The target was an Immunity protein 30 domain-containing protein, and the binder designed against it was an 84-residue minibinder.

Target sequence: MLTKDDMLVALHDAITEDQEFELADEIVDAMEASPQPFDLVAPILELIANHPEVDFGSPGELVHFVEKFYHQGYEDLLLESVLKSPTVHNIWMLHRCYNDNDPNLVRQIQTLVGELKKDKTLDSQVRSMIEDLTW

Starting binder sequence: MSREIRILADIIMRFKRGRISFRELRREIRRLFNFRFWIRRRNGRYRLVDDGLINGRREVEVFDGDIQNNEDLIEVIEELVPRR

Structure prediction before any mutation:
Amino acid sequence: MLTKDDMLVALHDAITEDQEFELADEIVDAMEASPQPFDLVAPILELIANHPEVDFGSPGELVHFVEKFYHQGYEDLLLESVLKSPTVHNIWMLHRCYNDNDPNLVRQIQTLVGELKKDKTLDSQVRSMIEDLTW
Amino acid sequence: MSREIRILADIIMRFKRGRISFRELRREIRRLFNFRFWIRRRNGRYRLVDDGLINGRREVEVFDGDIQNNEDLIEVIEELVPRR
């Protein structure tokens, strides 16, 4: 039986040398069978935020997993992660939430995006992505 | 939509026929369908996922045993993305 720590090690190990993400089926099954799968959401968002160079997919297994918790706390954790460590990938994840057009969430996202636009230290690729998307 | 479905079926069939790898299949779908369609591989089975909306996801198994040509696969994909 895989512990939470074992699963997180496996997620880190799934990052390939060419900056892609290849996750074994057994690990996906273990994540989905976890007694408290929501506890994996924050660490997964942290993994994504800490590896801005990695292609985690479009959307891929990690995004597919965390989005199961949309309207169950996922979006609050995503907002926090983007505020702390915006990346091209988590901006795209934020925009997926924006496209659902939930009025309260849209307002929060627009506020966050406005704050990011004012940040003079924002990574240029992240800025370009924010400016290319419709908010 | 008919053109997109035909392109998608052709790429998936090239993978089935061994002409491209699974990694190449995923890259081509990402390039052409930009965050709407992706191929999920689980336990030796392949599902096409229409994942353009966070809460409207649909999926279909693309290599259920009767798929022999592009037209067979087009029919399966059309169940995922109905024509109007």

The site spanned several target helices and the loops between them. One end was strongly acidic, with D25, D29, E32 and E61. A loop carrying S58, P59 and G60 ran through the middle beside H64, and the other end mixed Y70, W92 and C97 with the charged E67, R96 and D100.

All structures here were computed, and every change in binding reflects a model's assessment of the predicted interface, not a measurement. Edits always refer to the binder, and each variant was compared with the parent sequence, meaning the best design up to that point.

The first variant combined I54->Y, N55->K and R57->I in one binder loop, and it underperformed in silico. In the parent, I54 lay against target E67, Y70, C97 and D100, N55 hydrogen-bonded to target D100, and R57 formed a salt bridge with target E67. The variant could not be placed reliably on the target, so its contacts offered no explanation.

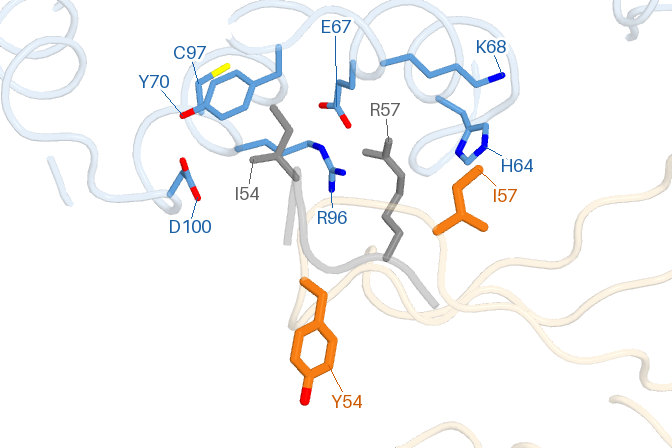
I54->Y and R57->I laid onto the parent's pose near target E67, Y70 and D100, with old side chains gray, new ones orange and target residues blue. These views use one predicted model apiece and draw its polar contacts as dashes; the text follows the consensus of the predictions, so the two can differ.

With D51->V and N55->G, the modelled interaction got much stronger. The binder's D51 had formed a salt bridge with target R96, but it also sat close to the like-charged target E67. Valine gave up both the attraction and the repulsion while keeping the packing on target P59 and the backbone hydrogen bond to R96. Glycine lost the hydrogen bond to target D100, and binder R42 gained a salt bridge with target D25. Removing an awkward charge or freeing the loop may have helped, though the two edits were not separated. This became the parent sequence.

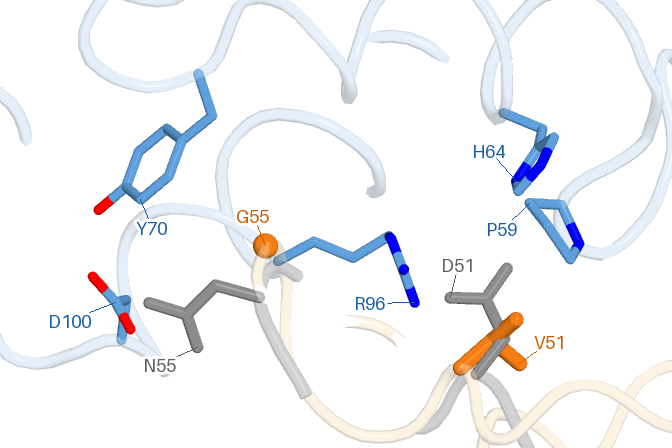
D51->V and N55->G with target P59, R96 and D100.

E4->D, N43->H, I54->P and V62->I together were predicted to strengthen binding. Histidine at loop position 43 kept the backbone hydrogen bond to target D25, packed against that residue and added a hydrogen bond to target D29. Proline at 54 stayed against target E67, Y70 and C97 and exchanged D100 for R96, and its ring may have steadied the loop. Positions 4 and 62 had no lasting contact before or after, making the other two edits likelier contributors. All four were carried forward.

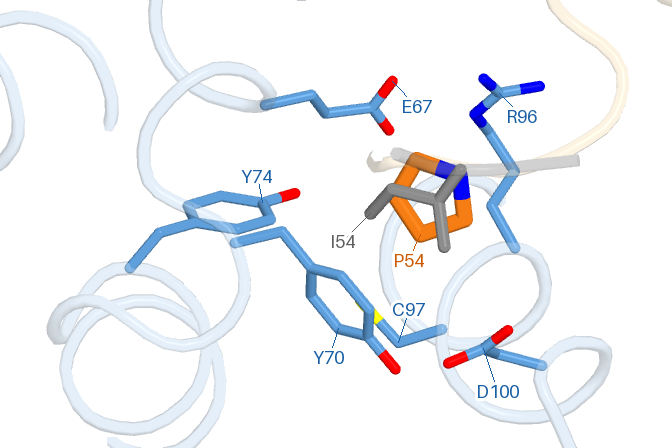
I54->P among target E67, Y70, R96 and C97.

W38->V, V51->Y and R57->S were expected to hurt badly. W38, on the binder's first strand, had spread its ring across target P59, G60, E61 and H64, a surface that valine is probably too small to cover. Tyrosine also added bulk where V51 met target P59, and serine shortened the side chain that had reached target H64 and E67. No dependable pose emerged to test these explanations.

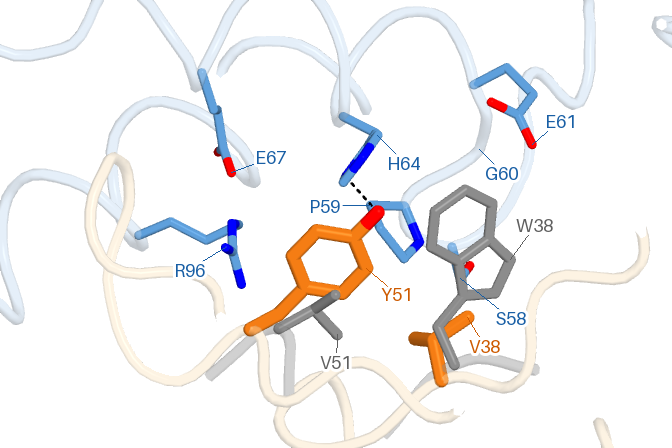
V51->Y and W38->V near target P59, G60, E61 and H64.

A variant carrying R30->Y, V51->A, G52->L and R57->Q weakened the modelled interaction. Tyrosine in the binder's second helix still rested on target S58 but lost arginine's salt bridge with target D55. Alanine no longer reached target P59, and leucine, like the glycine before it, only grazed target R96. Glutamine replaced the salt bridge to target E67 with a hydrogen bond. The lost charge pairs and thinner packing could each have contributed.

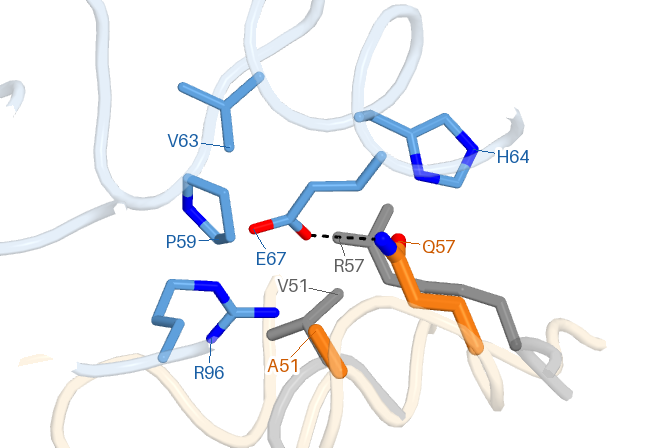
R57->Q and V51->A with target P59, H64, E67 and R96.

R23->K with R57->G left predicted binding about the same, and the parent was kept. Lysine in the second helix formed a salt bridge with target E20, which arginine had only brushed in this parent. Glycine gave up the contacts with target H64 and E67, but also removed a positive charge from beside target R96. Either R57 contributed little overall, or the new salt bridge made up for its loss.

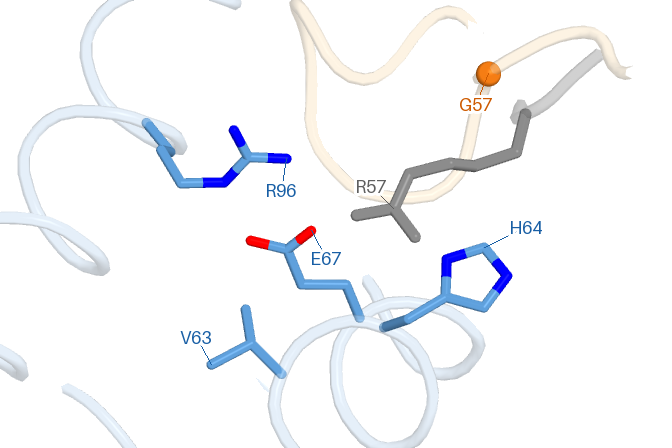
R57->G beside target H64, E67 and R96.

For W38->N, R40->N and V51->Y, the prediction was far weaker binding. The edits removed the tryptophan ring over the target's central loop and the charge that had paired strand residue R40 with target E32 and E61. The model found no convincing arrangement. Both variants that replaced W38 also carried V51->Y, so the cost of losing the ring could not be told apart from that of enlarging the valine.

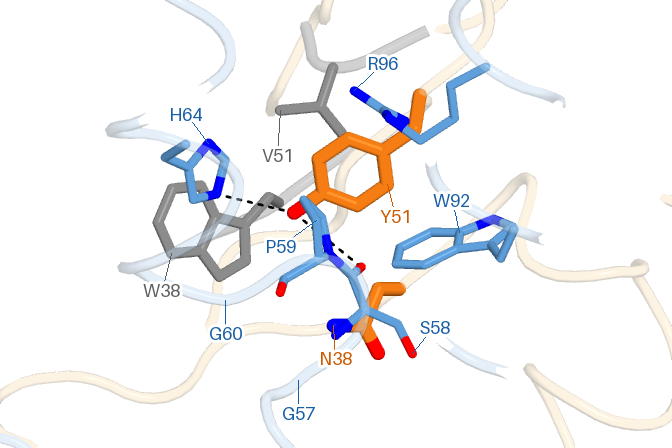
V51->Y and W38->N near target P59, G60, H64 and R96.

The combination of R41->K, L53->M, P54->Y and G55->A underperformed in silico. Methionine took over the patch of target E67, Y70, R96 and C97 that proline had occupied, while neither tyrosine nor alanine held a steady contact. The loop had apparently shifted, and covering the same patch from another position did not make up for the changes. Strand position 41 stayed at the fringe of target D25, while its binder neighbour R42 lost a salt bridge with target E32.

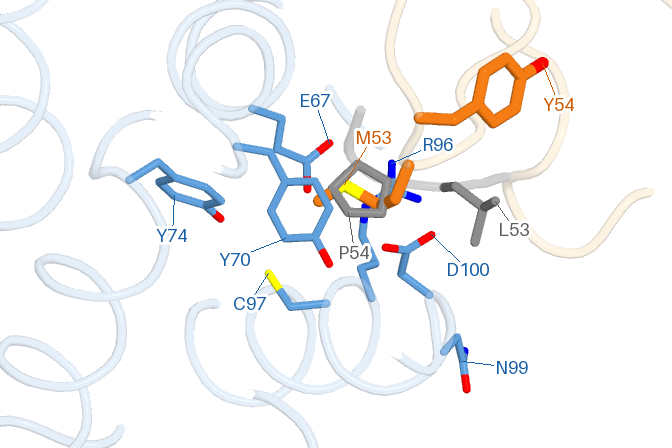
L53->M and P54->Y around target E67, Y70, R96 and C97.

R42->V and P54->K made the modelled interaction much weaker. R42 had reached from the binder's strand into the target's acidic end, pairing with D25, D29 and E32 and lying against V28. Valine has neither the length nor the charge for that role, and lysine put a positive charge where proline had touched target R96. Both were plausible liabilities, but the variant had no trustworthy pose.

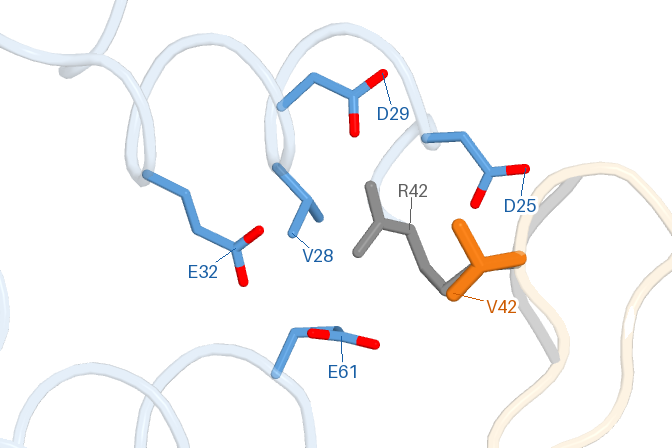
R42->V laid onto the parent's pose near target D25, V28, D29 and E32.

The edits R23->N, H43->L and R57->Y were expected to hurt. Asparagine lost the faint contact with target E20. Leucine preserved the contacts with target D25 but could not supply histidine's hydrogen bond to target D29. Tyrosine packed against target P59, H64 and E67, with a hydrogen bond to E67 in place of the salt bridge. That extra packing was evidently not enough, perhaps because the acidic end had lost a polar partner.

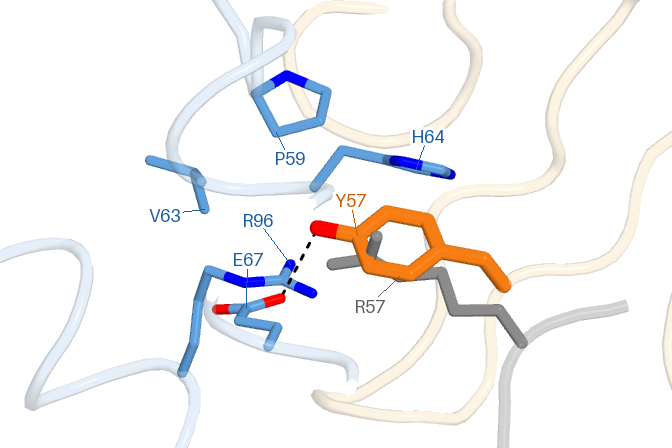
R57->Y with target P59, H64 and E67.

F35->Y, V51->S and L53->G were predicted to weaken binding greatly. At loop position 35, tyrosine touched target S58 and W92 just as phenylalanine had. Serine kept the backbone hydrogen bond to target R96 but lost the packing on target P59, as alanine had earlier, and glycine gave up leucine's contact with target N99. Binder R42 also lost its salt bridge with target D25. Stripping two hydrophobic side chains from one loop seemed the likeliest cause.

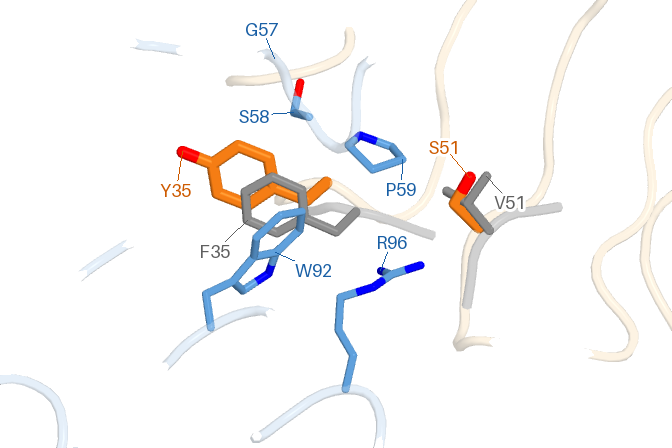
F35->Y and V51->S near target S58, P59, W92 and R96.

With F35->W, R40->K, L53->W and P54->F, the modelled interaction got weaker. Tryptophan at 35 extended its reach from target S58 and W92 to P59, V63, H89 and R96, and phenylalanine covered the same patch as proline. However, tryptophan at 53 found no steady partner, and lysine at 40 lost the salt bridges with target E32 and E61. Arginine's longer, forked side chain may span those acids in a way lysine cannot.

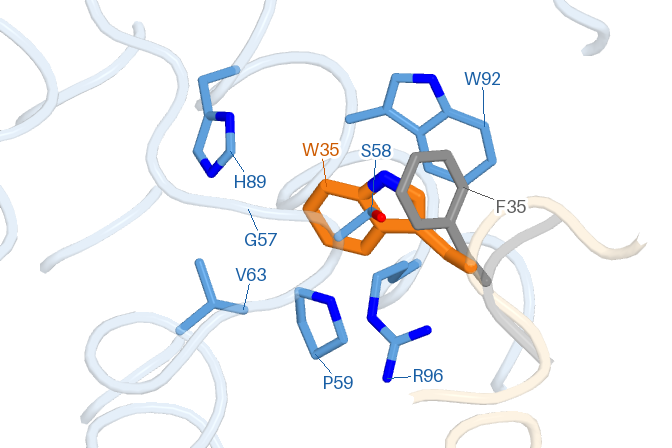
F35->W among target S58, P59, V63, H89, W92 and R96.

L25->A, F35->D and R41->K outperformed the parent in silico. Aspartate at 35 hydrogen-bonded to target S58 and W92 while still packing on W92. Serine's hydroxyl and tryptophan's ring NH are both good donors for a carboxylate, which may explain why a small polar residue suited this spot. Position 25 in the second helix stayed off the interface and position 41 remained marginal, so aspartate was the likeliest contributor, though it was not tested alone. Binder R42 lost its salt bridge with target E32. This variant became the parent sequence.

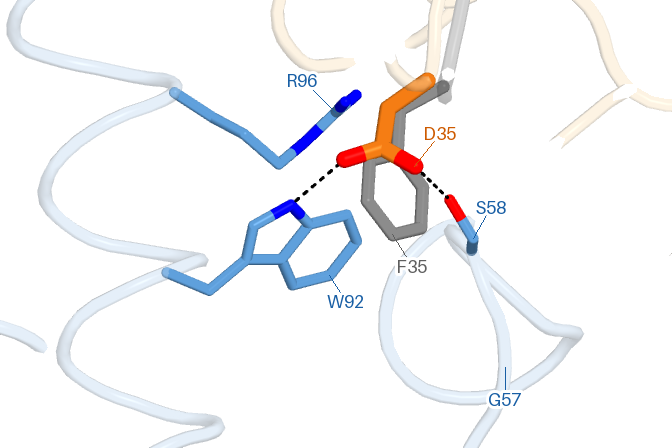
F35->D with target S58 and W92.

R42->Q and L53->I were expected to hurt severely. Glutamine can form hydrogen bonds, but it lacks the charge that had paired R42 with target D25 and D29. Isoleucine changed the branching of a side chain that now rested on target D100. The lost charge looked like the bigger disturbance, although no reliable complex was predicted.

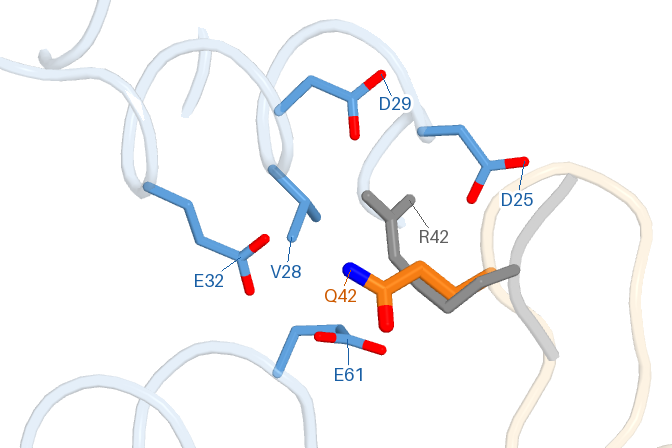
R42->Q laid onto the parent's pose near target D25, D29 and E32.

Pairing R40->K with R42->Y was predicted to weaken binding sharply. Between them, these strand arginines had formed salt bridges with target D25, D29, E32 and E61. Lysine had already fallen short of its acidic partners in an earlier variant, and tyrosine is uncharged. The model could not settle on a pose, consistent with this strand anchoring the binder.

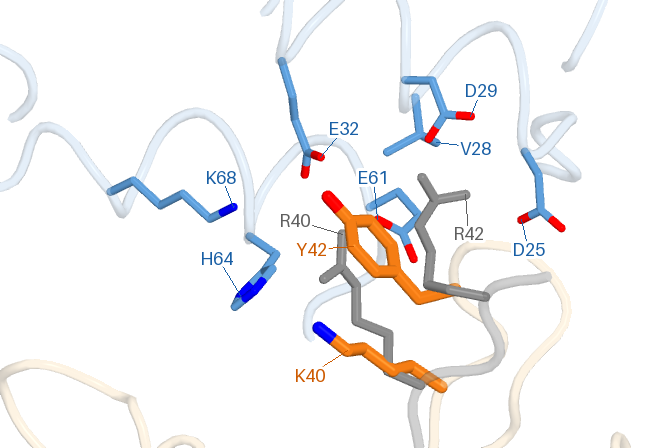
R42->Y and R40->K laid onto the parent's pose near target D25, D29, E32 and E61.

R40->A with P54->E underperformed by a wide margin in silico. Alanine removed the side chain that had bridged target E32 and E61 and lain against H64. Glutamate introduced a negative charge where proline had packed beside target E67. Lost attraction and new repulsion could both have mattered, but the placement was too uncertain to tell.

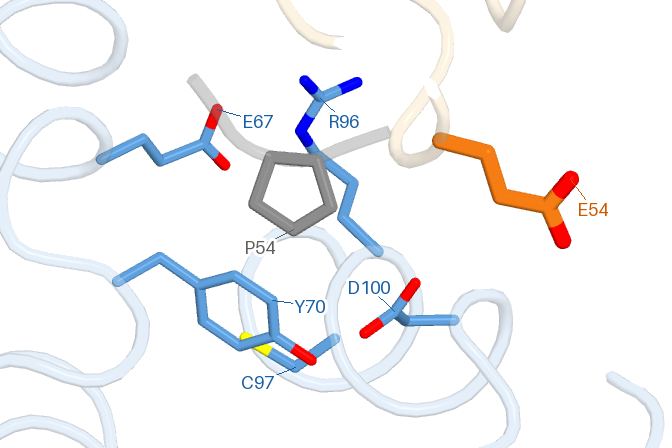
P54->E laid onto the parent's pose near target E67, Y70, R96 and C97.

After R30->I and K41->N, the modelled interaction was much weaker. Isoleucine lost the salt bridge with target D55 and scarcely reached target S58, and binder D35 lost its hydrogen bond to S58 as well. Asparagine at 41 remained peripheral. Together with the earlier tyrosine at position 30, this suggested that arginine helped hold the binder against the target's central loop.

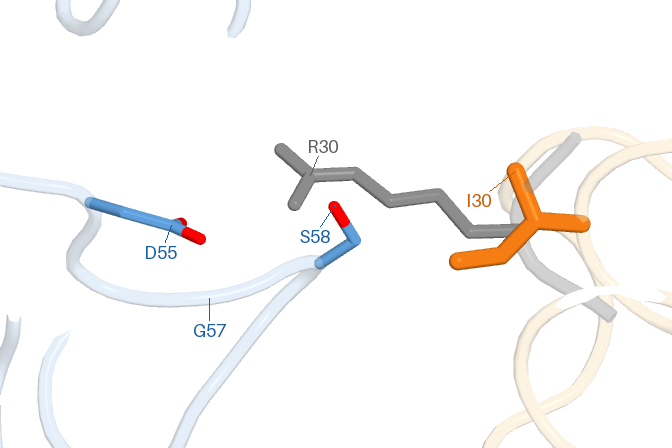
R30->I near target D55, G57 and S58.

The best design overall was the parent established by L25->A, F35->D and R41->K, which also carried E4->D, N43->H, D51->V, I54->P, N55->G and V62->I. It had a confidently modelled interface and was predicted to bind far more strongly than the starting design.

Final binder sequence: MSRDIRILADIIMRFKRGRISFREARREIRRLFNDRFWIRKRHGRYRLVDVGLPGGRREVEIFDGDIQNNEDLIEVIEELVPRR

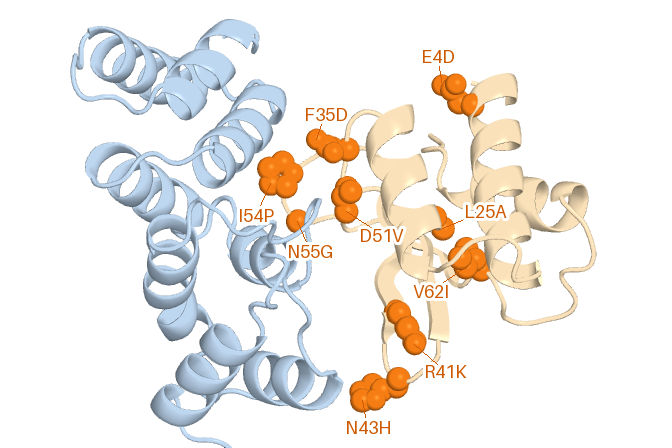
The final complex, with the target pale blue, the binder pale orange and side chains that differ from the start shown as orange spheres.

Since every variant combined edits, the lessons for single positions are inferences. At the target's acidic end, the predictions favored arginines at binder positions 40 and 42, facing D25, D29, E32 and E61, with a hydrogen-bonding histidine at 43. Around the target's central loop, they favored R30 paired with D55, a broad W38 ring over P59 through H64, and an aspartate at 35 accepting hydrogen bonds from S58 and W92.

At the other end, the predictions favored a compact, uncharged binder loop: valine at 51 against target P59, leucine at 53, proline at 54 on the target's Y70 and C97 patch, and glycine at 55. Binder positions 23 and 57 appeared more tolerant, at least when changed together. The changes to avoid were replacing the arginines at 30, 40 or 42, even with lysine at 40, shrinking W38, giving 51 a smaller or much larger side chain, and putting a charge or an aromatic ring at 54.